Side-chain changes in a minibinder against Holliday junction resolvase RuvC

The target was the Holliday junction resolvase RuvC, with the sequence: MDNILGLDISTSCIGWCVLGPKGQLVAMGYIPLSKHIGLFKKAQEASEHLSIIAAPYNITKTYIEENLQAFRPGLSSAKTLLTLARFNGIVGYLVQQQFDFEPEYINVNAARKLVGLKIVRKSKGGAPTKEQVHTWVSERVAFNWPTKTLKSGPRKNQTILEPGCYDAADAYVIAQAGYLTKD

The starting design was a minibinder of 92 residues: RPLTPAERAQKKRTHARWGKIARDFILAIMEIAEGNPTLEGNAMDEGRAIVLKHLKRLHRAIGSQEKIEAEFPKLDAEAKKHLAKVRRLAAQ

The two are predicted to dock like this:
Amino acid sequence: MDNILGLDISTSCIGWCVLGPKGQLVAMGYIPLSKHIGLFKKAQEASEHLSIIAAPYNITKTYIEENLQAFRPGLSSAKTLLTLARFNGIVGYLVQQQFDFEPEYINVNAARKLVGLKIVRKSKGGAPTKEQVHTWVSERVAFNWPTKTLKSGPRKNQTILEPGCYDAADAYVIAQAGYLTKD
Amino acid sequence: RPLTPAERAQKKRTHARWGKIARDFILAIMEIAEGNPTLEGNAMDEGRAIVLKHLKRLHRAIGSQEKIEAEFPKLDAEAKKHLAKVRRLAAQ
Repeated sequence: MDNILGLDISTSCIGWCVLGPKGQLVAMGYIPLSKHIGLFKKAQEASEHLSIIAAPYNITKTYIEENLQAFRPGLSSAKTLLTLARFNGIVGYLVQQQFDFEPEYINVNAARKLVGLKIVRKSKGGAPTKEQVHTWVSERVAFNWPTKTLKSGPRKNQTILEPGCYDAADAYVIAQAGYLTKD
Repeated sequence: RPLTPAERAQKKRTHARWGKIARDFILAIMEIAEGNPTLEGNAMDEGRAIVLKHLKRLHRAIGSQEKIEAEFPKLDAEAKKHLAKVRRLAAQ
């Protein structure tokens, strides 16, 4: 059975999603990276997790979210954007090494448009983008989203999503966009 | 810490051997926990952690075939223990 892998890459977390040949969800998750200092330690962690993801599935296509557009001025430094782009390239190489073929890249806005995911701007009352994406994905998959109950701080006893859930949701969108781009 | 050509070959063989075990183990979890999404999710998270732990140990053991050979029985034992646990939970 041929599978599709989607990846959402950042230096804090990698979201991943495996789809079946009809676009059905097979598995999804995330790789926390924040505790690893330096891009090469993060890359080693990613490489090991890719090996685990590859073990049970016959991955024949891999799609990576491409973040080529600059974020809004004032939200990210040029150094931050360059570091993210560098790490994205490193993981793309790791994919080629793991699967013996290059990943395909999909622009995040193009992917959302392709799957019909419409983001409501904050100026028009929209929730944070990551929450809108997660809600959209939750309506389409039967996935048991990991949560945690906060044990200290001003939100003690509140239940929240594990932060990686948003990365996993983004990876689902990329995987679906890849599935829809046949050929 | 460049690996020698012999160590690179050892790493490739070791990774392939680990990969076969990891594949069979993860597929076994999926089969045993089929039809129980909460059990499957939890058992898979733990299963991935097990194989990751042993992969990291095998990576550190490159350069010593003795240490590599000692690690695989530990992986096998922990995998068997986990599968037995998953089977017990699935039978409840």

Every structure and every effect on binding described here was computed, and none was measured in an experiment.

The first step, with the starting design as the reference, was R23→K in the binder's first helix, where the arginine lay against target residues A55 and P56. Computed binding went down, and the variant could not be placed reliably on the target. Since lysine keeps the positive charge, arginine's longer reach or its flat guanidinium group may have been what mattered.

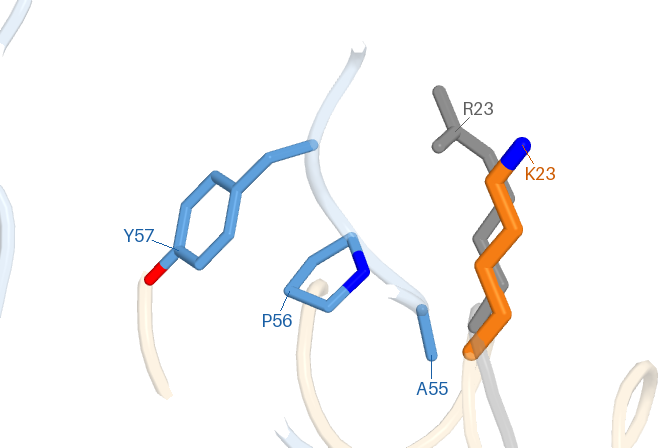
Binder change R23→K beside target A55, P56 and Y57, with the old side chain in gray, the new one in orange and target residues in blue. Here and below, any dashes link polar atoms that lie close in one sampled model; the text goes by what most predictions agree on, which may be fewer bonds.

L52→N, in the binder's second helix, replaced a leucine that touched target H49 and I52. The variant ranked lower, and its binding geometry was uncertain. A smaller, polar amide was probably a poor substitute for leucine against the hydrophobic side chain of target I52.

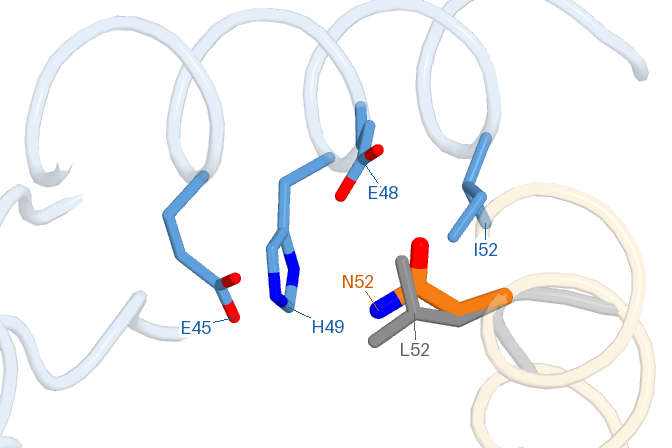
Binder change L52→N, overlaid on the reference pose, with target E45, E48, H49 and I52.

R48→I, also in the second helix, removed an arginine that rested on target W16 and I52. The change was predicted to diminish binding. No dependable model of the complex emerged, but a short, branched isoleucine plausibly could not span both target residues as arginine had.

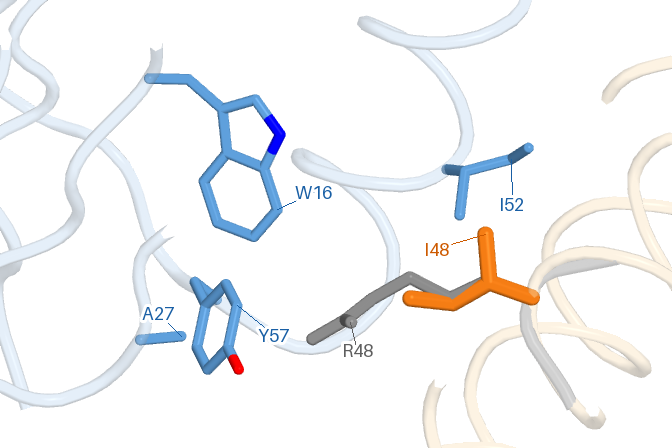
Binder change R48→I, overlaid on the reference pose, with target W16, A27, I52 and Y57.

R23→M returned to the arginine beside target A55 and P56. The modelled interaction got weaker, and the new contacts could not be established. Methionine is long and flexible but lacks a charged, hydrogen-bonding tip, which suggested that a slender chain alone was not enough here.

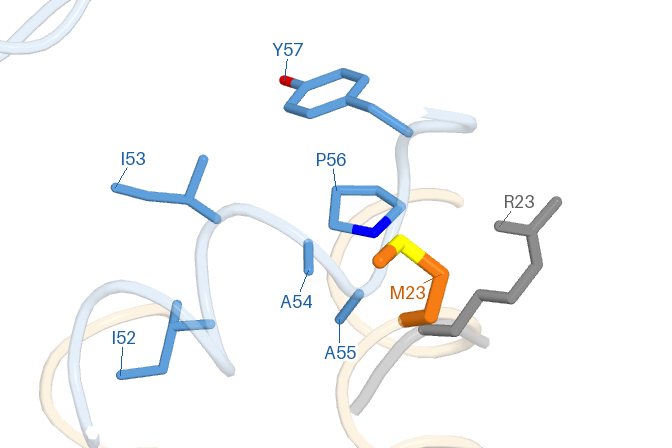
Binder change R23→M, overlaid on the reference pose, with the target stretch from I52 to Y57.

L55→A shortened a second-helix leucine that leaned on target E48. Computed binding fell, leaving the binder's placement in doubt. Leucine can cover the carbon stem of a glutamate, and alanine was probably too small to do so.

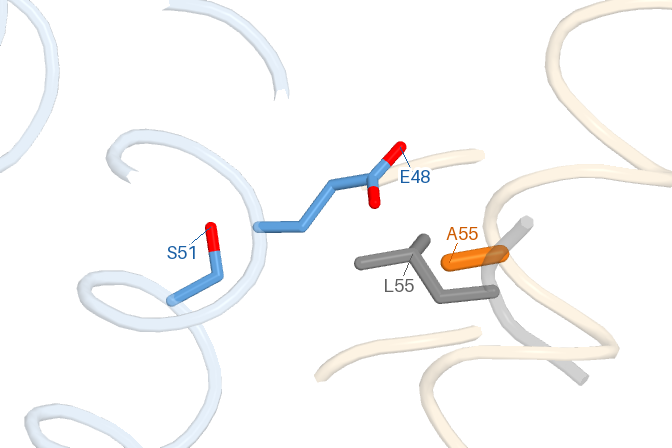
Binder change L55→A with target E48 and S51.

R23→Y put an aromatic ring in place of the arginine contacting target A55 and P56. This design ranked below the reference and had no trustworthy bound structure. Tyrosine often stacks well on proline, but together with lysine and methionine it pointed to a preference for arginine's combination of length, charge and hydrogen-bond donors.

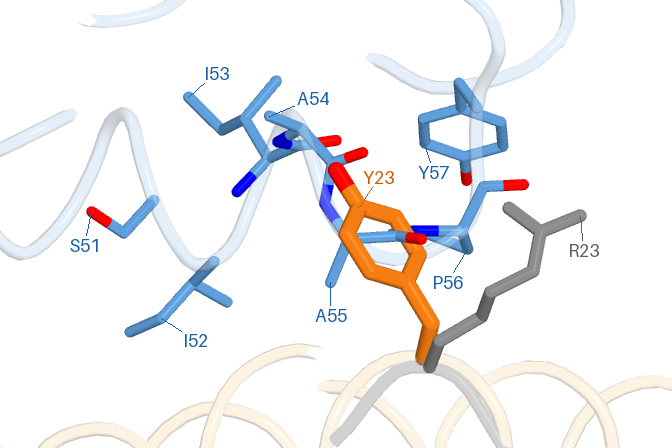
Binder change R23→Y, overlaid on the reference pose, with the target stretch from S51 to Y57.

One turn along the first helix, L27→Y enlarged a leucine that touched target P56. Predicted binding declined. The model did not settle how this variant would sit, so crowding of the target loop by the ring remained only a possible explanation.

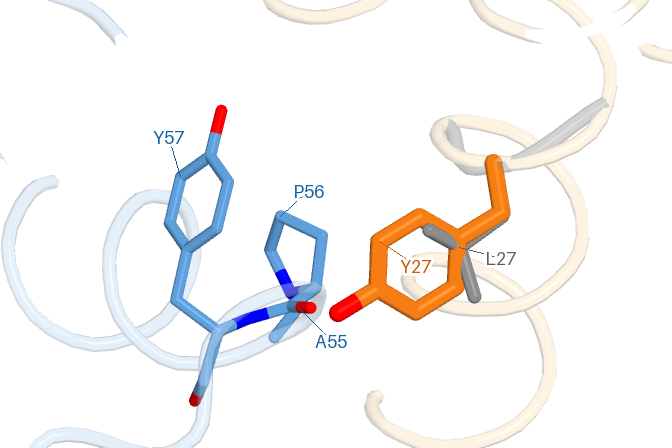
Binder change L27→Y, overlaid on the reference pose, with target A55, P56 and Y57.

R48→Y exchanged the arginine lying across target W16 and I52 for tyrosine. The modelled interaction weakened, and the starting design remained the reference. The variant's contacts were uncertain, though a rigid ring may have been unable to follow the surface that the flexible arginine covered.

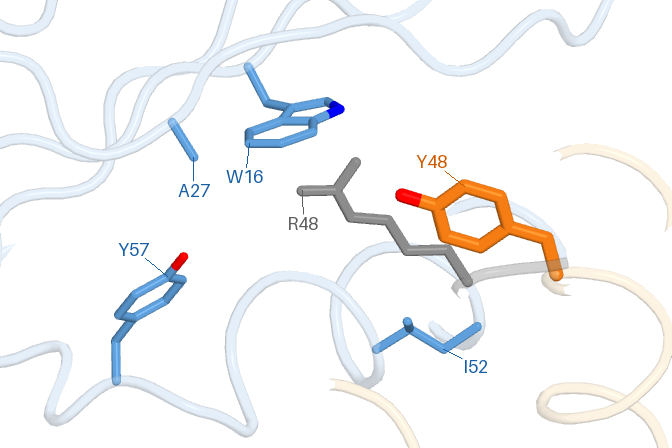
Binder change R48→Y with target W16, A27, I52 and Y57.

G41→Q added a side chain in the second helix, where glycine had made no consistent contact with the target. Computed binding went up sharply, and this variant became the reference. Q41 lay against target loop residues F143 and N144 and formed a hydrogen bond to the backbone of N144. Elsewhere, binder M30 reached target P56 and binder R48 reached target I53, while binder W18 and R23 lost touch with target S51 and A55, respectively. The gain probably came from anchoring the binder to an additional patch of the target, and replacing glycine may also have steadied the helix.

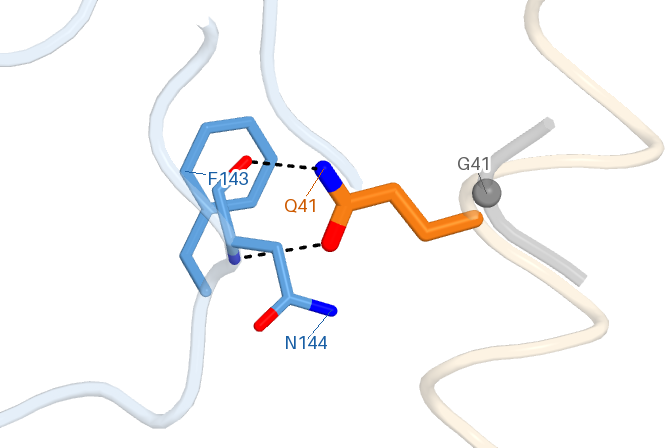
Binder change G41→Q with target F143 and N144.

Q41→E turned the amide that met target F143 and N144 into a carboxylate of nearly the same shape. The variant ranked far lower, so glutamine stayed. E41 kept the same partners, including the hydrogen bond to the N144 backbone. The surrounding contacts that had shifted in the previous step reverted, and binder H59 gained packing against target E48. These contacts did not readily explain so large a drop. One possibility was the cost of partly burying a negative charge, which would mean that filling the space and favoring a helix were not sufficient.

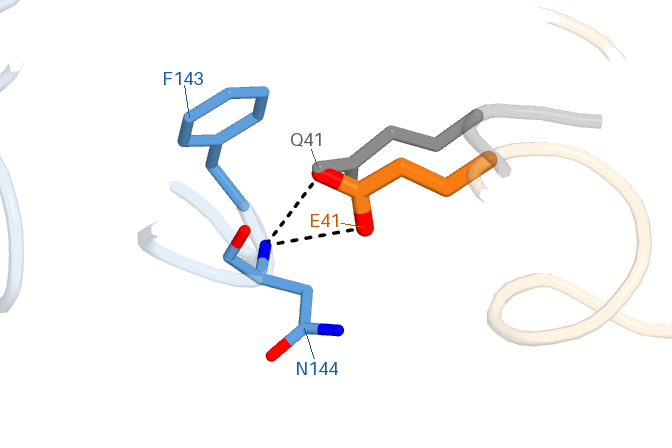
Binder change Q41→E with target F143 and N144.

V51→L lengthened a second-helix side chain that touched target I52. The change was predicted to boost binding and joined Q41 in the reference. L51 still sat against target I52. Binder H15 gained a hydrogen bond to target S51, and binder W18 and R23 regained target S51 and A55, while the contacts of binder M30 with target P56 and binder R48 with target I53 disappeared. Leucine may have filled the space more fully and adjusted how the helices were seated; it also suits a helix better than valine does.

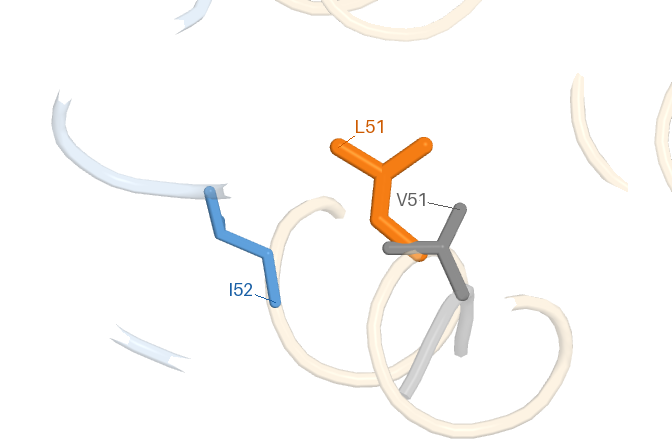
Binder change V51→L with target I52.

H59→M replaced a second-helix histidine that both touched target E48 and formed a hydrogen bond with it. Computed binding went down, and the histidine was retained. M59 found no lasting partner on the target, probably because methionine cannot donate a hydrogen bond to a carboxylate.

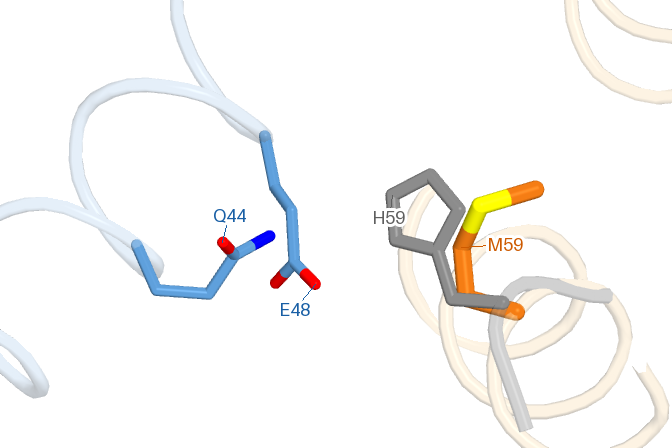
Binder change H59→M with target Q44 and E48.

I26→L moved the branch point of a first-helix side chain that rested on target P56. The modelled interaction got stronger, and L26 was carried forward with Q41 and L51. The leucine kept the contact with P56, which binder M30 now touched again, and binder R23 gained a hydrogen bond to the backbone of target A55. Because the two side chains are the same size, the benefit likely came from shape, with leucine letting its neighbors fit more closely against the target.

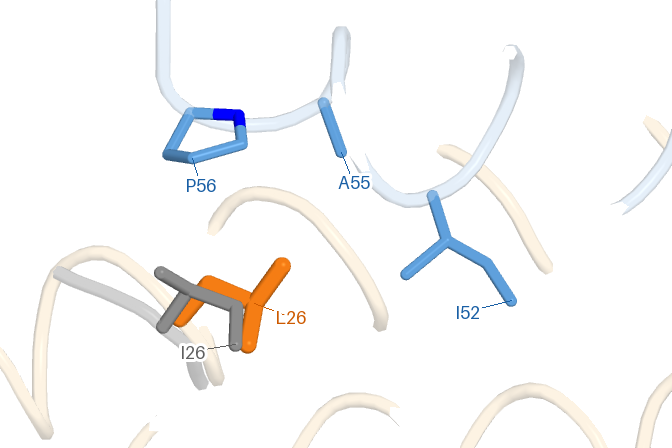
Binder change I26→L with target I52, A55 and P56.

W18→F reduced the first-helix aromatic residue that covered target S51 and I52. Predicted binding was essentially unchanged, and the reference kept tryptophan. F18 touched only target I52, while binder R48 picked up target I53 and binder L52 picked up target E48. Either these additions offset the loss of S51, or that contact had contributed little.

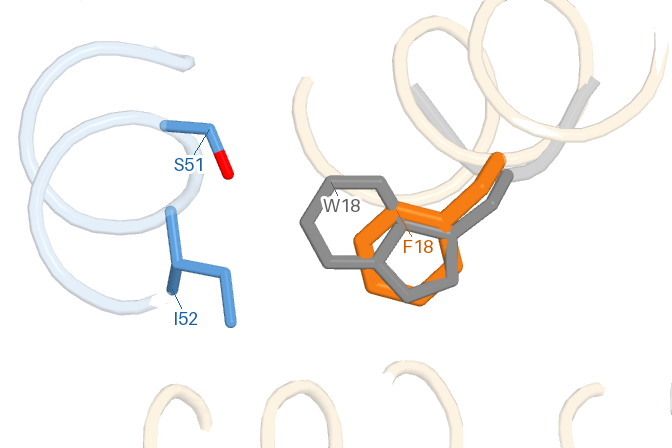
Binder change W18→F with target S51 and I52.

R48→W placed an indole where the binder's arginine met target W16 and I52. Computed binding dropped steeply, and no reliable bound arrangement was found. With isoleucine and tyrosine also ranking lower, the position appeared to favor a long, flexible, charged side chain, and tryptophan's bulk may have added a clash.

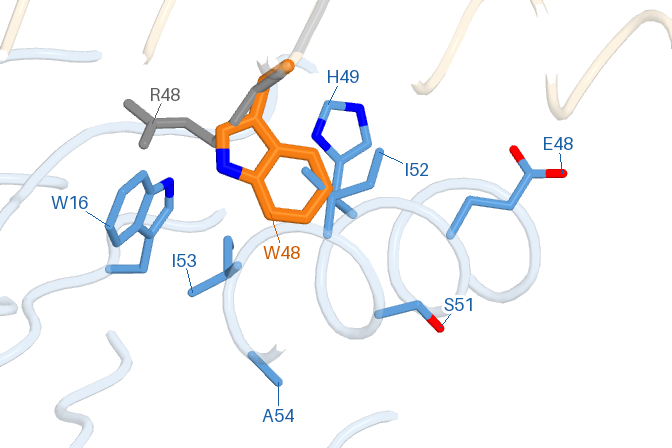
Binder change R48→W, overlaid on the reference pose, with target W16 and helix residues including H49, I52 and I53.

The best design overall carried I26→L + G41→Q + V51→L, ranked far higher than the start and had a confidently predicted interface. Its sequence was: RPLTPAERAQKKRTHARWGKIARDFLLAIMEIAEGNPTLEQNAMDEGRAILLKHLKRLHRAIGSQEKIEAEFPKLDAEAKKHLAKVRRLAAQ

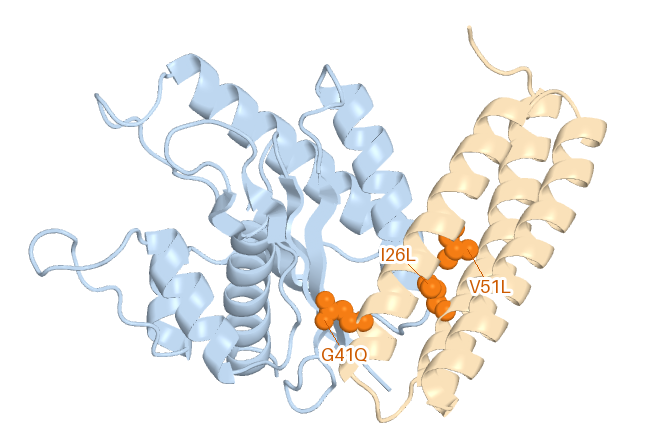
The whole final complex, with the target in pale blue, the binder in pale orange and the changed side chains L26, Q41 and L51 as orange spheres.

The predictions favored a binder that covered target I52 and the P56–Y57 loop with well-fitted, mostly nonpolar groups. Binder W18, L51 and L52 gathered around target I52, with leucine preferred to valine at 51 and phenylalanine tolerated at 18. Binder L26, L27 and M30 covered the loop, with leucine preferred to isoleucine at 26. Arginine outranked every substitute tried at binder position 23, beside target A55, and at position 48, across target W16 and I52.

Polar contacts flanked this center. On one side, the models strongly favored a neutral glutamine at binder position 41 against target F143 and N144; binder T38 also formed a hydrogen bond to N144, though it was never varied. On the other, target E48 was met by binder L55, by a hydrogen bond from H59 and by a salt bridge from the untested K56, which also paired with target E45. The changes to avoid in the binder, by these predictions, were glycine or glutamate at 41, the aromatic rings tried at 23, 27 and 48, a small polar residue at 52, truncation at 55 and loss of the hydrogen-bond donor at 59.